# Fitting a helical minibinder to a fungal deaminase

A leucine at the end of a helix, flanked by more leucines, marks this site on 2-iminobutanoate/2-iminopropanoate deaminase from leotiomyceta. Beside it runs another helix bearing a methionine and several acidic side chains.

Target sequence: MAEYTSPLNAFGIKSFNSPGLGEKLSNLLHISSAVIIPSNVRTVVTSGTTGYDENMCYPKDLTEEIMNAFANVEAALQSAGVKDGFRSVYQMTSYHVTDFGDADMEALDKAVEKYFGKNRPAWAGIGVAALYGGARIEITAWAALEPVT

Starting binder, 94 residues: MSELERQLRELFREFFEIIERGMPQADLDAFFDRFLDLTEDMRALGKHVLQFVFDVAAYVRDNGGISEEDADRYVRDFFRRHAGMLARYAAAAS

Here is the predicted structure of the unmutated complex.
Amino acid sequence: MAEYTSPLNAFGIKSFNSPGLGEKLSNLLHISSAVIIPSNVRTVVTSGTTGYDENMCYPKDLTEEIMNAFANVEAALQSAGVKDGFRSVYQMTSYHVTDFGDADMEALDKAVEKYFGKNRPAWAGIGVAALYGGARIEITAWAALEPVT
Amino acid sequence: MSELERQLRELFREFFEIIERGMPQADLDAFFDRFLDLTEDMRALGKHVLQFVFDVAAYVRDNGGISEEDADRYVRDFFRRHAGMLARYAAAAS
């Protein structure tokens, strides 16, 4: 495992990539192969969060739903005190109703660019048959919370 | 033909040449560096190129090689399947 410099180092979290494809694909896939979380890191964990809008409806356009899901997780993290939102996420799982088309993959990459900066968490994307309420994406996230001052 | 399409076609041609040489690890490593550099700002495209590479490699493993006709079919299918995305990326680059 090769350690690399990551934004999570600010919390004492170490990020690693497996030699070979792990190192080569880390940026493409927006993942770390592994992270080490020190025992003193405070953590905020979100519930599974979907892309509902202000009317508690899912947009017809999947691209909008993807962007809403990231925005909703970001807001949940920030309201719990994680100032930088996804930039402080060290672990996440995303659940996808399968077969995203090209535009939806482009929207996912745009969301990643908007929310993660240089952060590449330990991330698993999982294809599922269905999500509650007809959602097409759901995200759970684990983020480092700033130390108590 | 867009510059992006020309670059991708050259990339795929290089990959098939590497296959003809028996997929030496050093050649594969250099190929990955080139494709990841090409797609650095186009991650959706990069993910599809990665899938193309894995699909072709699996076919080669299972069939003991790949004919020129089958290689051409893989390339045509890639460009047909992703035509819209490629057009969007090409427009953004110009």

All structures and binding effects here were calculated and would need testing at the bench.

Initially, the binder's helix 2 lay against the target's Leu21, Lys24, Leu25 and Leu28. Helix 3 bridged from that leucine patch to the target's acidic helix, where helix 4 met Asp102 and Glu106. Each round made substitutions in the best design so far and was compared with it.

## Round 1

A44P+Y59H was predicted to improve binding, and both substitutions were carried forward. Early in binder helix 3, Ala44 had touched the target's Met105 and Glu106 and made a backbone hydrogen bond to Asp109. Proline, lacking an amide hydrogen, gave up that bond and packed against all three. Its rigid ring may suit the start of a helix, although His59, which made no lasting target contact, could also have contributed.

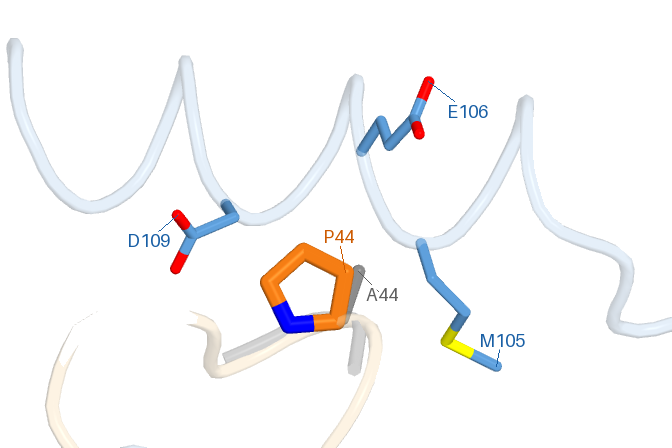
A44P beside Met105, Glu106 and Asp109, with the old side chain gray, the new one orange and target residues blue. The close-ups each come from a single predicted structure, whose polar contacts are dashed; the text follows the consensus of the predictions, so the two can differ.

## Round 2

D33W+G46V+L50Y scored far below the best design so far. The variant could not be placed reliably, so its contacts are unknown. Binder Asp33 had formed a salt bridge with target Lys24, while Gly46 and Leu50 faced the leucine patch. Losing the charge or crowding that patch could explain the result.

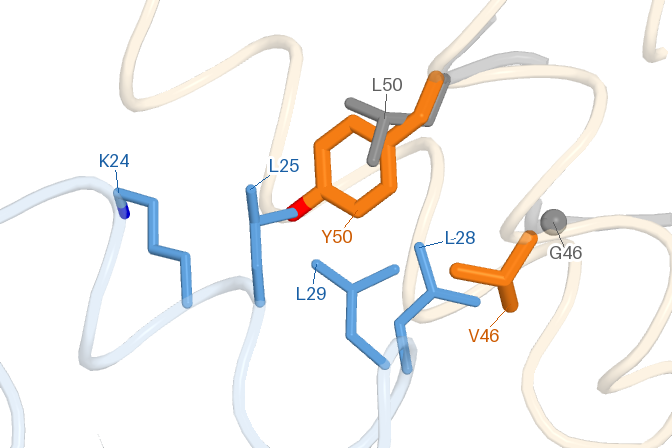
L50Y and G46V laid onto the earlier design's pose, near target Lys24, Leu25, Leu28 and Leu29.

## Round 3

D29E+F32D+P44V was a much poorer predicted binder, again with an uncertain placement. The binder's Phe32 had covered target Leu21 and Leu25, where a charged aspartate would be costly to bury. That is a plausible cause, but Asp29, beside target Lys24, and Pro44 changed too.

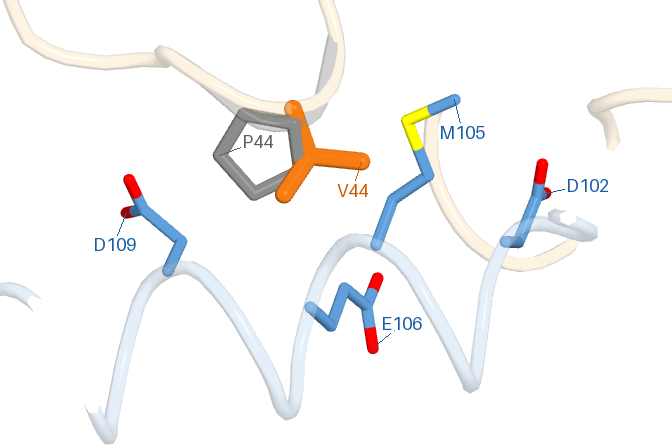
P44V near target Asp102, Met105, Glu106 and Asp109.

## Round 4

E40K+H48M+Y74F was predicted to strengthen binding and became the best design so far. Binder His48 had touched target Gly101 and Met105 and hydrogen-bonded to Asp102, whereas Met48 simply rested against Met105. A flexible, nonpolar side chain may suit that neighbor. Positions 40 and 74 made no persistent target contact, but their share of the gain cannot be separated.

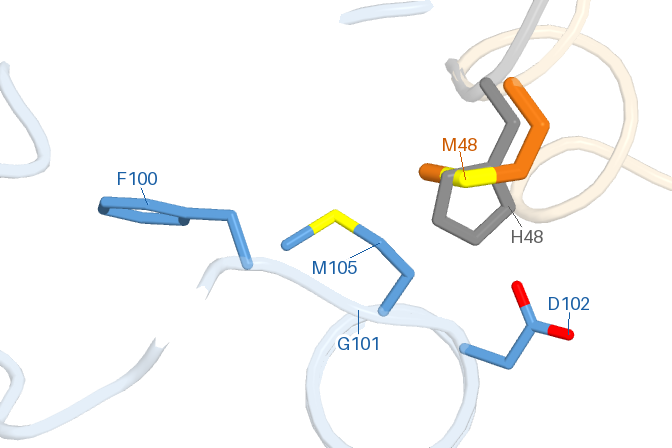
H48M among target Phe100, Gly101, Asp102 and Met105.

## Round 5

With D33K+R81Y, the design scored below the best so far. Binder Asp33 lost its salt bridge to target Lys24 on becoming a lysine, and Asp29 lost touch with Lys24 too, although Phe32 gained it. Repulsion between like charges is a reasonable explanation. Position 81 only grazed target Asp102 before and after.

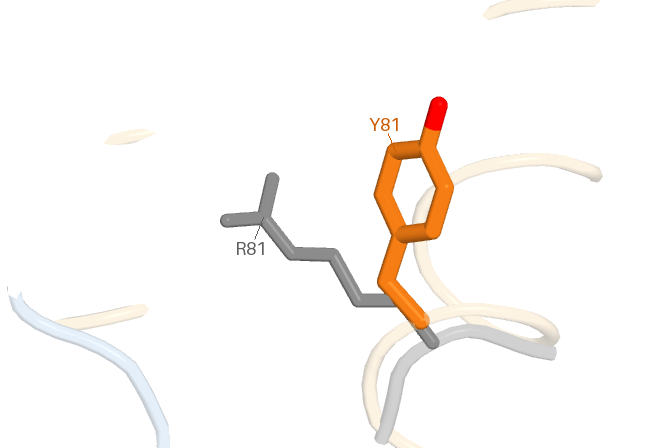
R81Y, with no target residue close enough to be drawn.

## Round 6

K47R+L50Q+M85L was predicted to weaken binding. Each new side chain kept the old target partners: Leu28, Leu29 and Met105 for Arg47, Leu25 and Leu28 for Gln50, and Asp102 and Glu106 for Leu85. The contacts therefore do not explain the loss, though a polar glutamine may sit poorly between leucines.

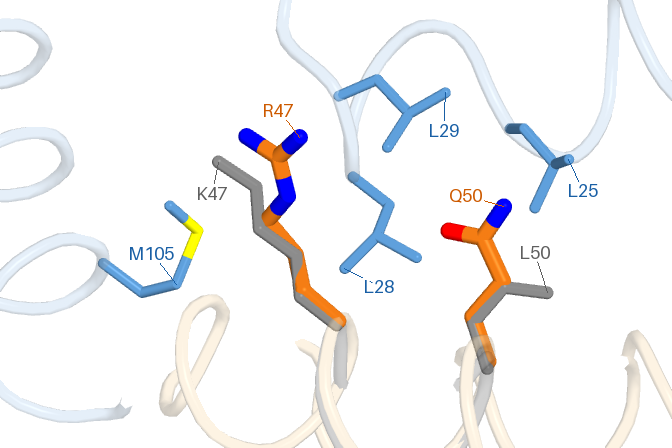
K47R and L50Q beside target Leu25, Leu28, Leu29 and Met105.

## Round 7

F16Y+P44A+M48Y gave a poorer predicted binder. Ala44 lacked the proline's packing against target Asp109, and binder Lys47 lost contact with Met105. Tyr48 reached Met105 and restored a hydrogen bond to target Asp102, but that bond was not enough to offset the other changes. Position 16 stayed off the interface.

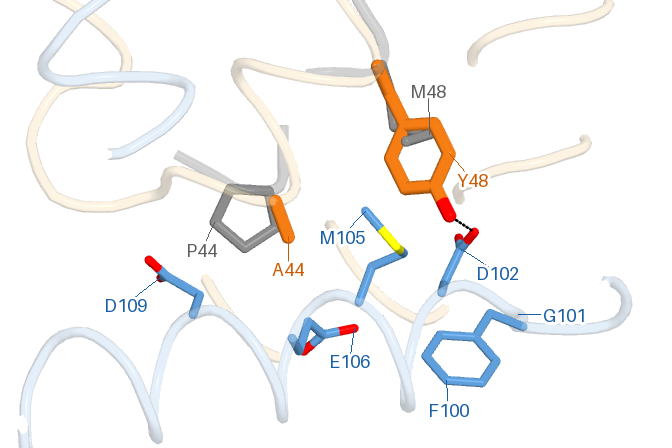
P44A and M48Y near target Asp102, Met105, Glu106 and Asp109.

## Round 8

M1S+P44I was predicted to impair binding. Ile44 touched target Met105, Glu106 and Asp109 just as proline had, but the surrounding contacts shifted. Binder Arg43 and Lys47 left target Leu28 and Leu29, respectively, for His30, and Lys47 gained a salt bridge to Asp109. Binder Met85 lost Glu106. With position 1 away from the interface, this suggests that proline helped seat helix 3.

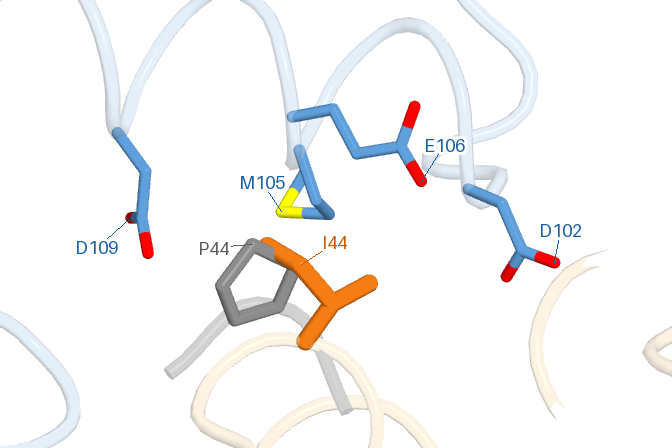
P44I beside target Asp102, Met105, Glu106 and Asp109.

## Round 9

R81N+R88W scored below the best design so far. In binder helix 4, Arg88 had formed a salt bridge with target Glu106, while the uncharged tryptophan found no stable partner. Position 81 remained marginal to target Asp102, making the lost ion pair the likelier cause.

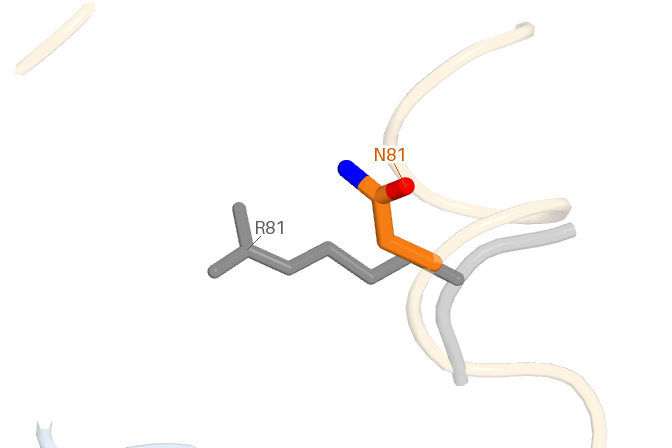
R81N, with no target residue near enough to appear.

## Round 10

Predicted binding weakened with E20Q+F35M. Binder Phe35 had rested against target Leu28, which methionine only brushed, and Phe32 lost contact with Leu25. Binder Arg43 and Lys47 picked up target His30, while position 20 remained outside the interface. The broad aromatic ring probably covered the leucine patch better.

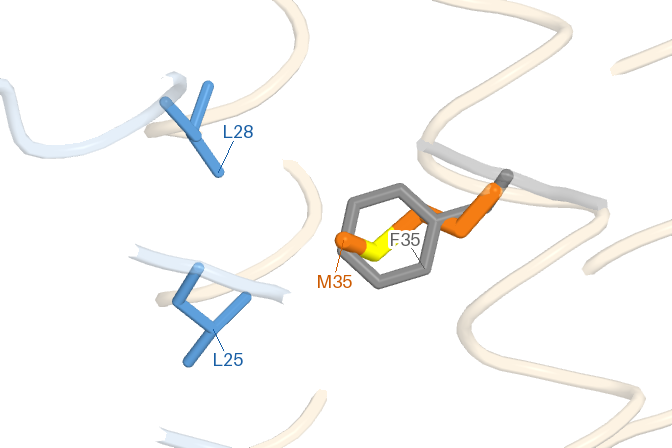
F35M next to target Leu25 and Leu28.

## Round 11

F32L+R43Y+K47F was a poorer predicted binder. Leu32 touched target Lys24 instead of Leu21 and Leu25. Tyr43 lay against Asn27, Leu28 and His30, giving up arginine's salt bridges to target Asp109 and Glu113. Phe47 kept Leu29 and Met105 but missed Leu28. Thinner coverage of the leucines may have mattered, as may the lost positive charges.

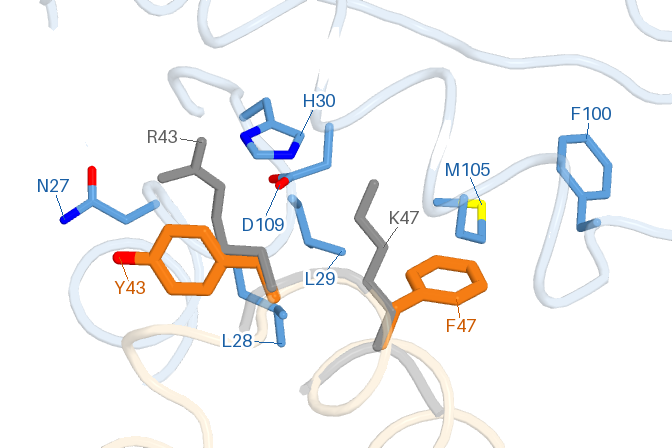
R43Y and K47F near target Asn27, Leu28, Leu29, His30, Met105 and Asp109.

## Round 12

D33N+H82N+R88M was predicted to impair binding severely. Asn33 replaced the salt bridge to target Lys24 with a hydrogen bond. Asn82 lost histidine's hydrogen bond to target Asp102, and Met88 scarcely reached Glu106. Polar anchors on both sides of the site thus weakened together, which probably explains the large drop.

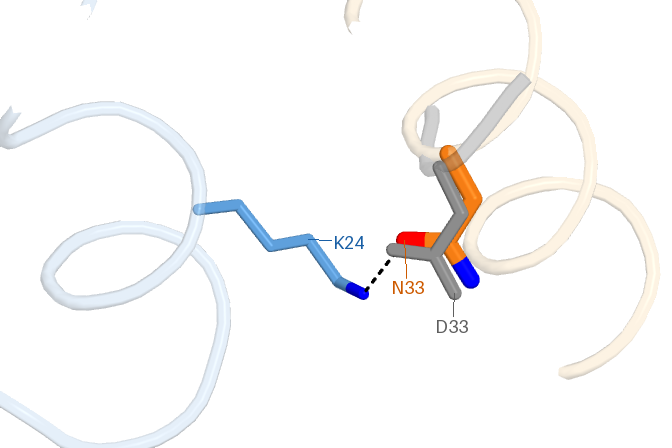
D33N facing target Lys24.

## Round 13

F32V+R43K+P44R scored far below the best design so far. The smaller Val32 touched target Leu21 and Lys24 but missed Leu25. Lys43 lost arginine's salt bridges and only skimmed target Asn27, Leu28 and His30. Arg44 retained only Glu106, and both it and binder Met48 lost Met105. Poorer nonpolar packing may have outweighed a new salt bridge from binder Lys47 to target Asp109.

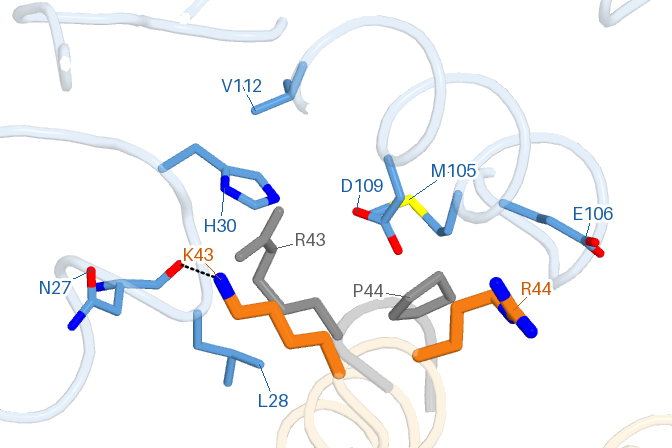
R43K and P44R near target Asn27, Leu28, His30, Met105, Glu106 and Asp109.

## Round 14

R43K+K47H+L86V scored above the best design so far and replaced it. Lys43 gave up the salt bridges to target Asp109 and Glu113, but hydrogen-bonded to Asn27's side chain and backbone while touching Leu28. His47 kept lysine's packing and added a hydrogen bond to the Leu28 backbone. Binder Met48 also reached target Gly101, while Val86 stayed off the interface.

Backbone carbonyls at a helix end often lack partners, so donors may be well placed here. R43K had also appeared in round 13, which suggests that its value depends on its neighbors.

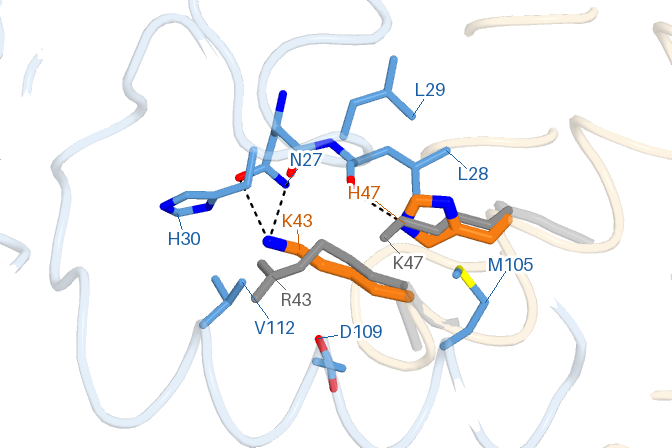
R43K and K47H around target Asn27, Leu28, Leu29 and Met105.

## Round 15

K43E+M85E was predicted to weaken binding greatly, and no dependable bound arrangement emerged. A glutamate side chain could not donate binder Lys43's hydrogen bonds to target Asn27. Glu85 put negative charge where methionine had lain against target Asp102 and Glu106. Either mismatch could have been responsible.

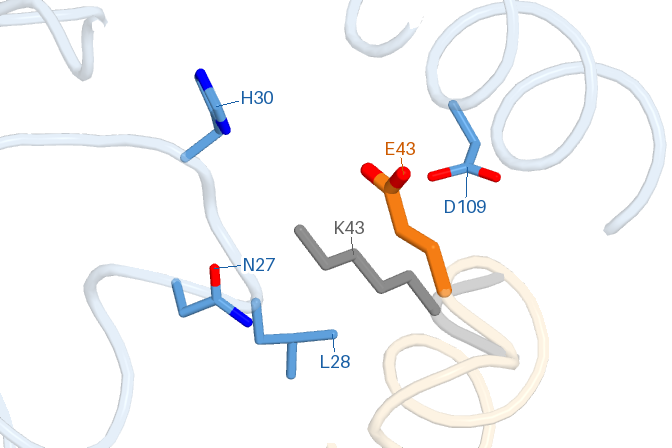
K43E laid onto the earlier design's pose, near target Asn27, Leu28, His30 and Asp109.

## Round 16

F32I+K43H+P44F made a far poorer predicted binder, whose position on the target was unresolved. The replaced residues had covered target Leu21 and Leu25, bonded to Asn27 and nestled against the acidic helix, respectively. The new shapes may have fitted badly, but none can be singled out.

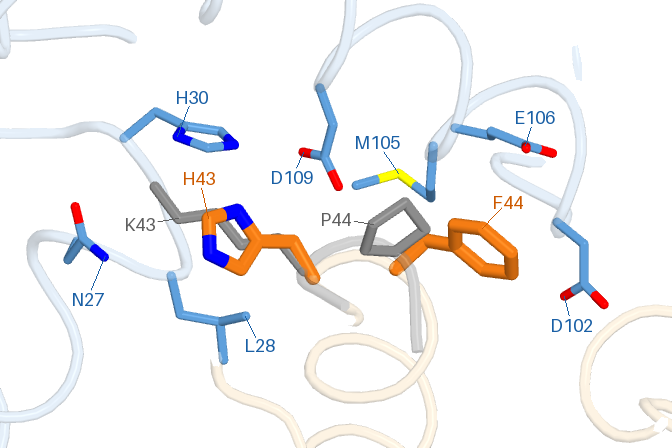
P44F and K43H near target Asn27, Leu28, Met105, Glu106 and Asp109.

## Round 17

K43R+P44I+A57Q scored far below the best design so far. Arg43 hydrogen-bonded to the backbone of target Asn27 and Leu28 and regained its Asp109 salt bridge, but lost the bond to Asn27's side chain. Ile44 kept proline's partners, while binder Met85 lost target Glu106, as in round 8. Gln57 had no lasting target contact. These modest shifts do not readily explain so large a drop.

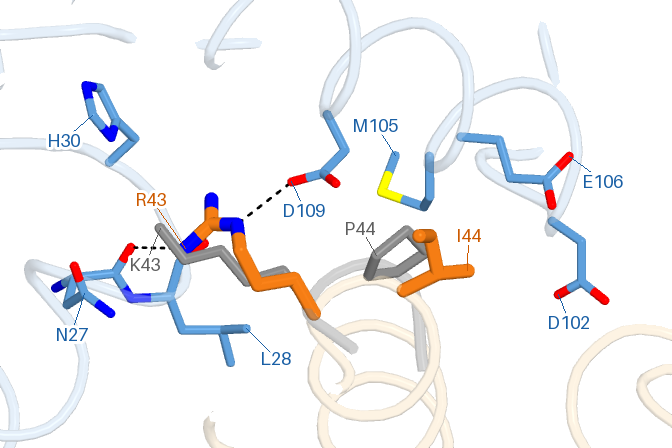
K43R and P44I near target Asn27, Leu28, Met105, Glu106 and Asp109.

## What the target wants from a binder

The best design overall came from round 14. It carried E40K+R43K+P44P's neighbors and the other retained changes, in full E40K+R43K+A44P+K47H+H48M+Y59H+Y74F+L86V, and was a far better predicted binder than the start, with a confidently modelled interface.

Final sequence: MSELERQLRELFREFFEIIERGMPQADLDAFFDRFLDLTKDMKPLGHMVLQFVFDVAAHVRDNGGISEEDADRFVRDFFRRHAGMVARYAAAAS

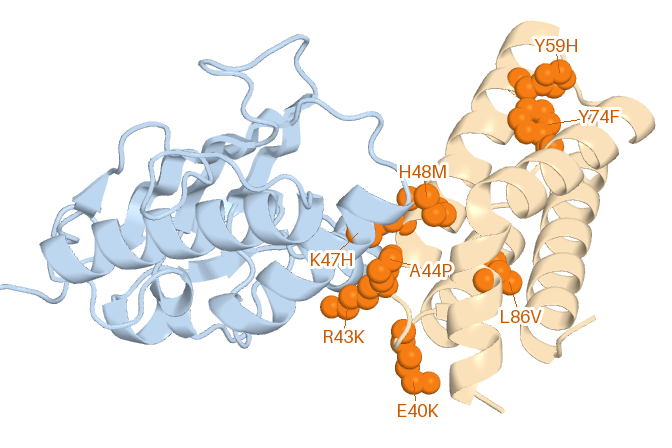
The final complex, with the target pale blue, the binder pale orange and side chains that differ from the start as orange spheres.

The predictions favor nonpolar cover for the target's Leu21, Leu25 and Leu28, supplied by binder Phe32, Phe35, Leu36 and Leu50. They favor hydrogen-bond donors at binder positions 43 and 47, best seen with lysine and histidine together, facing target Asn27 and the Leu28 backbone. Against target Met105, they favor proline at 44 and methionine at 48.

At the edges, the favored designs paired binder Asp33 with target Lys24, His82 with Asp102, and Arg88 with Glu106, with Met85 lying across the latter two acids.

The predictions argue against removing those pairings, adding acids near the acidic helix, putting polar or bulkier side chains into the leucine patch, and replacing Phe32, Phe35 or Pro44. Because substitutions always came in groups, these preferences remain inferences about the individual positions.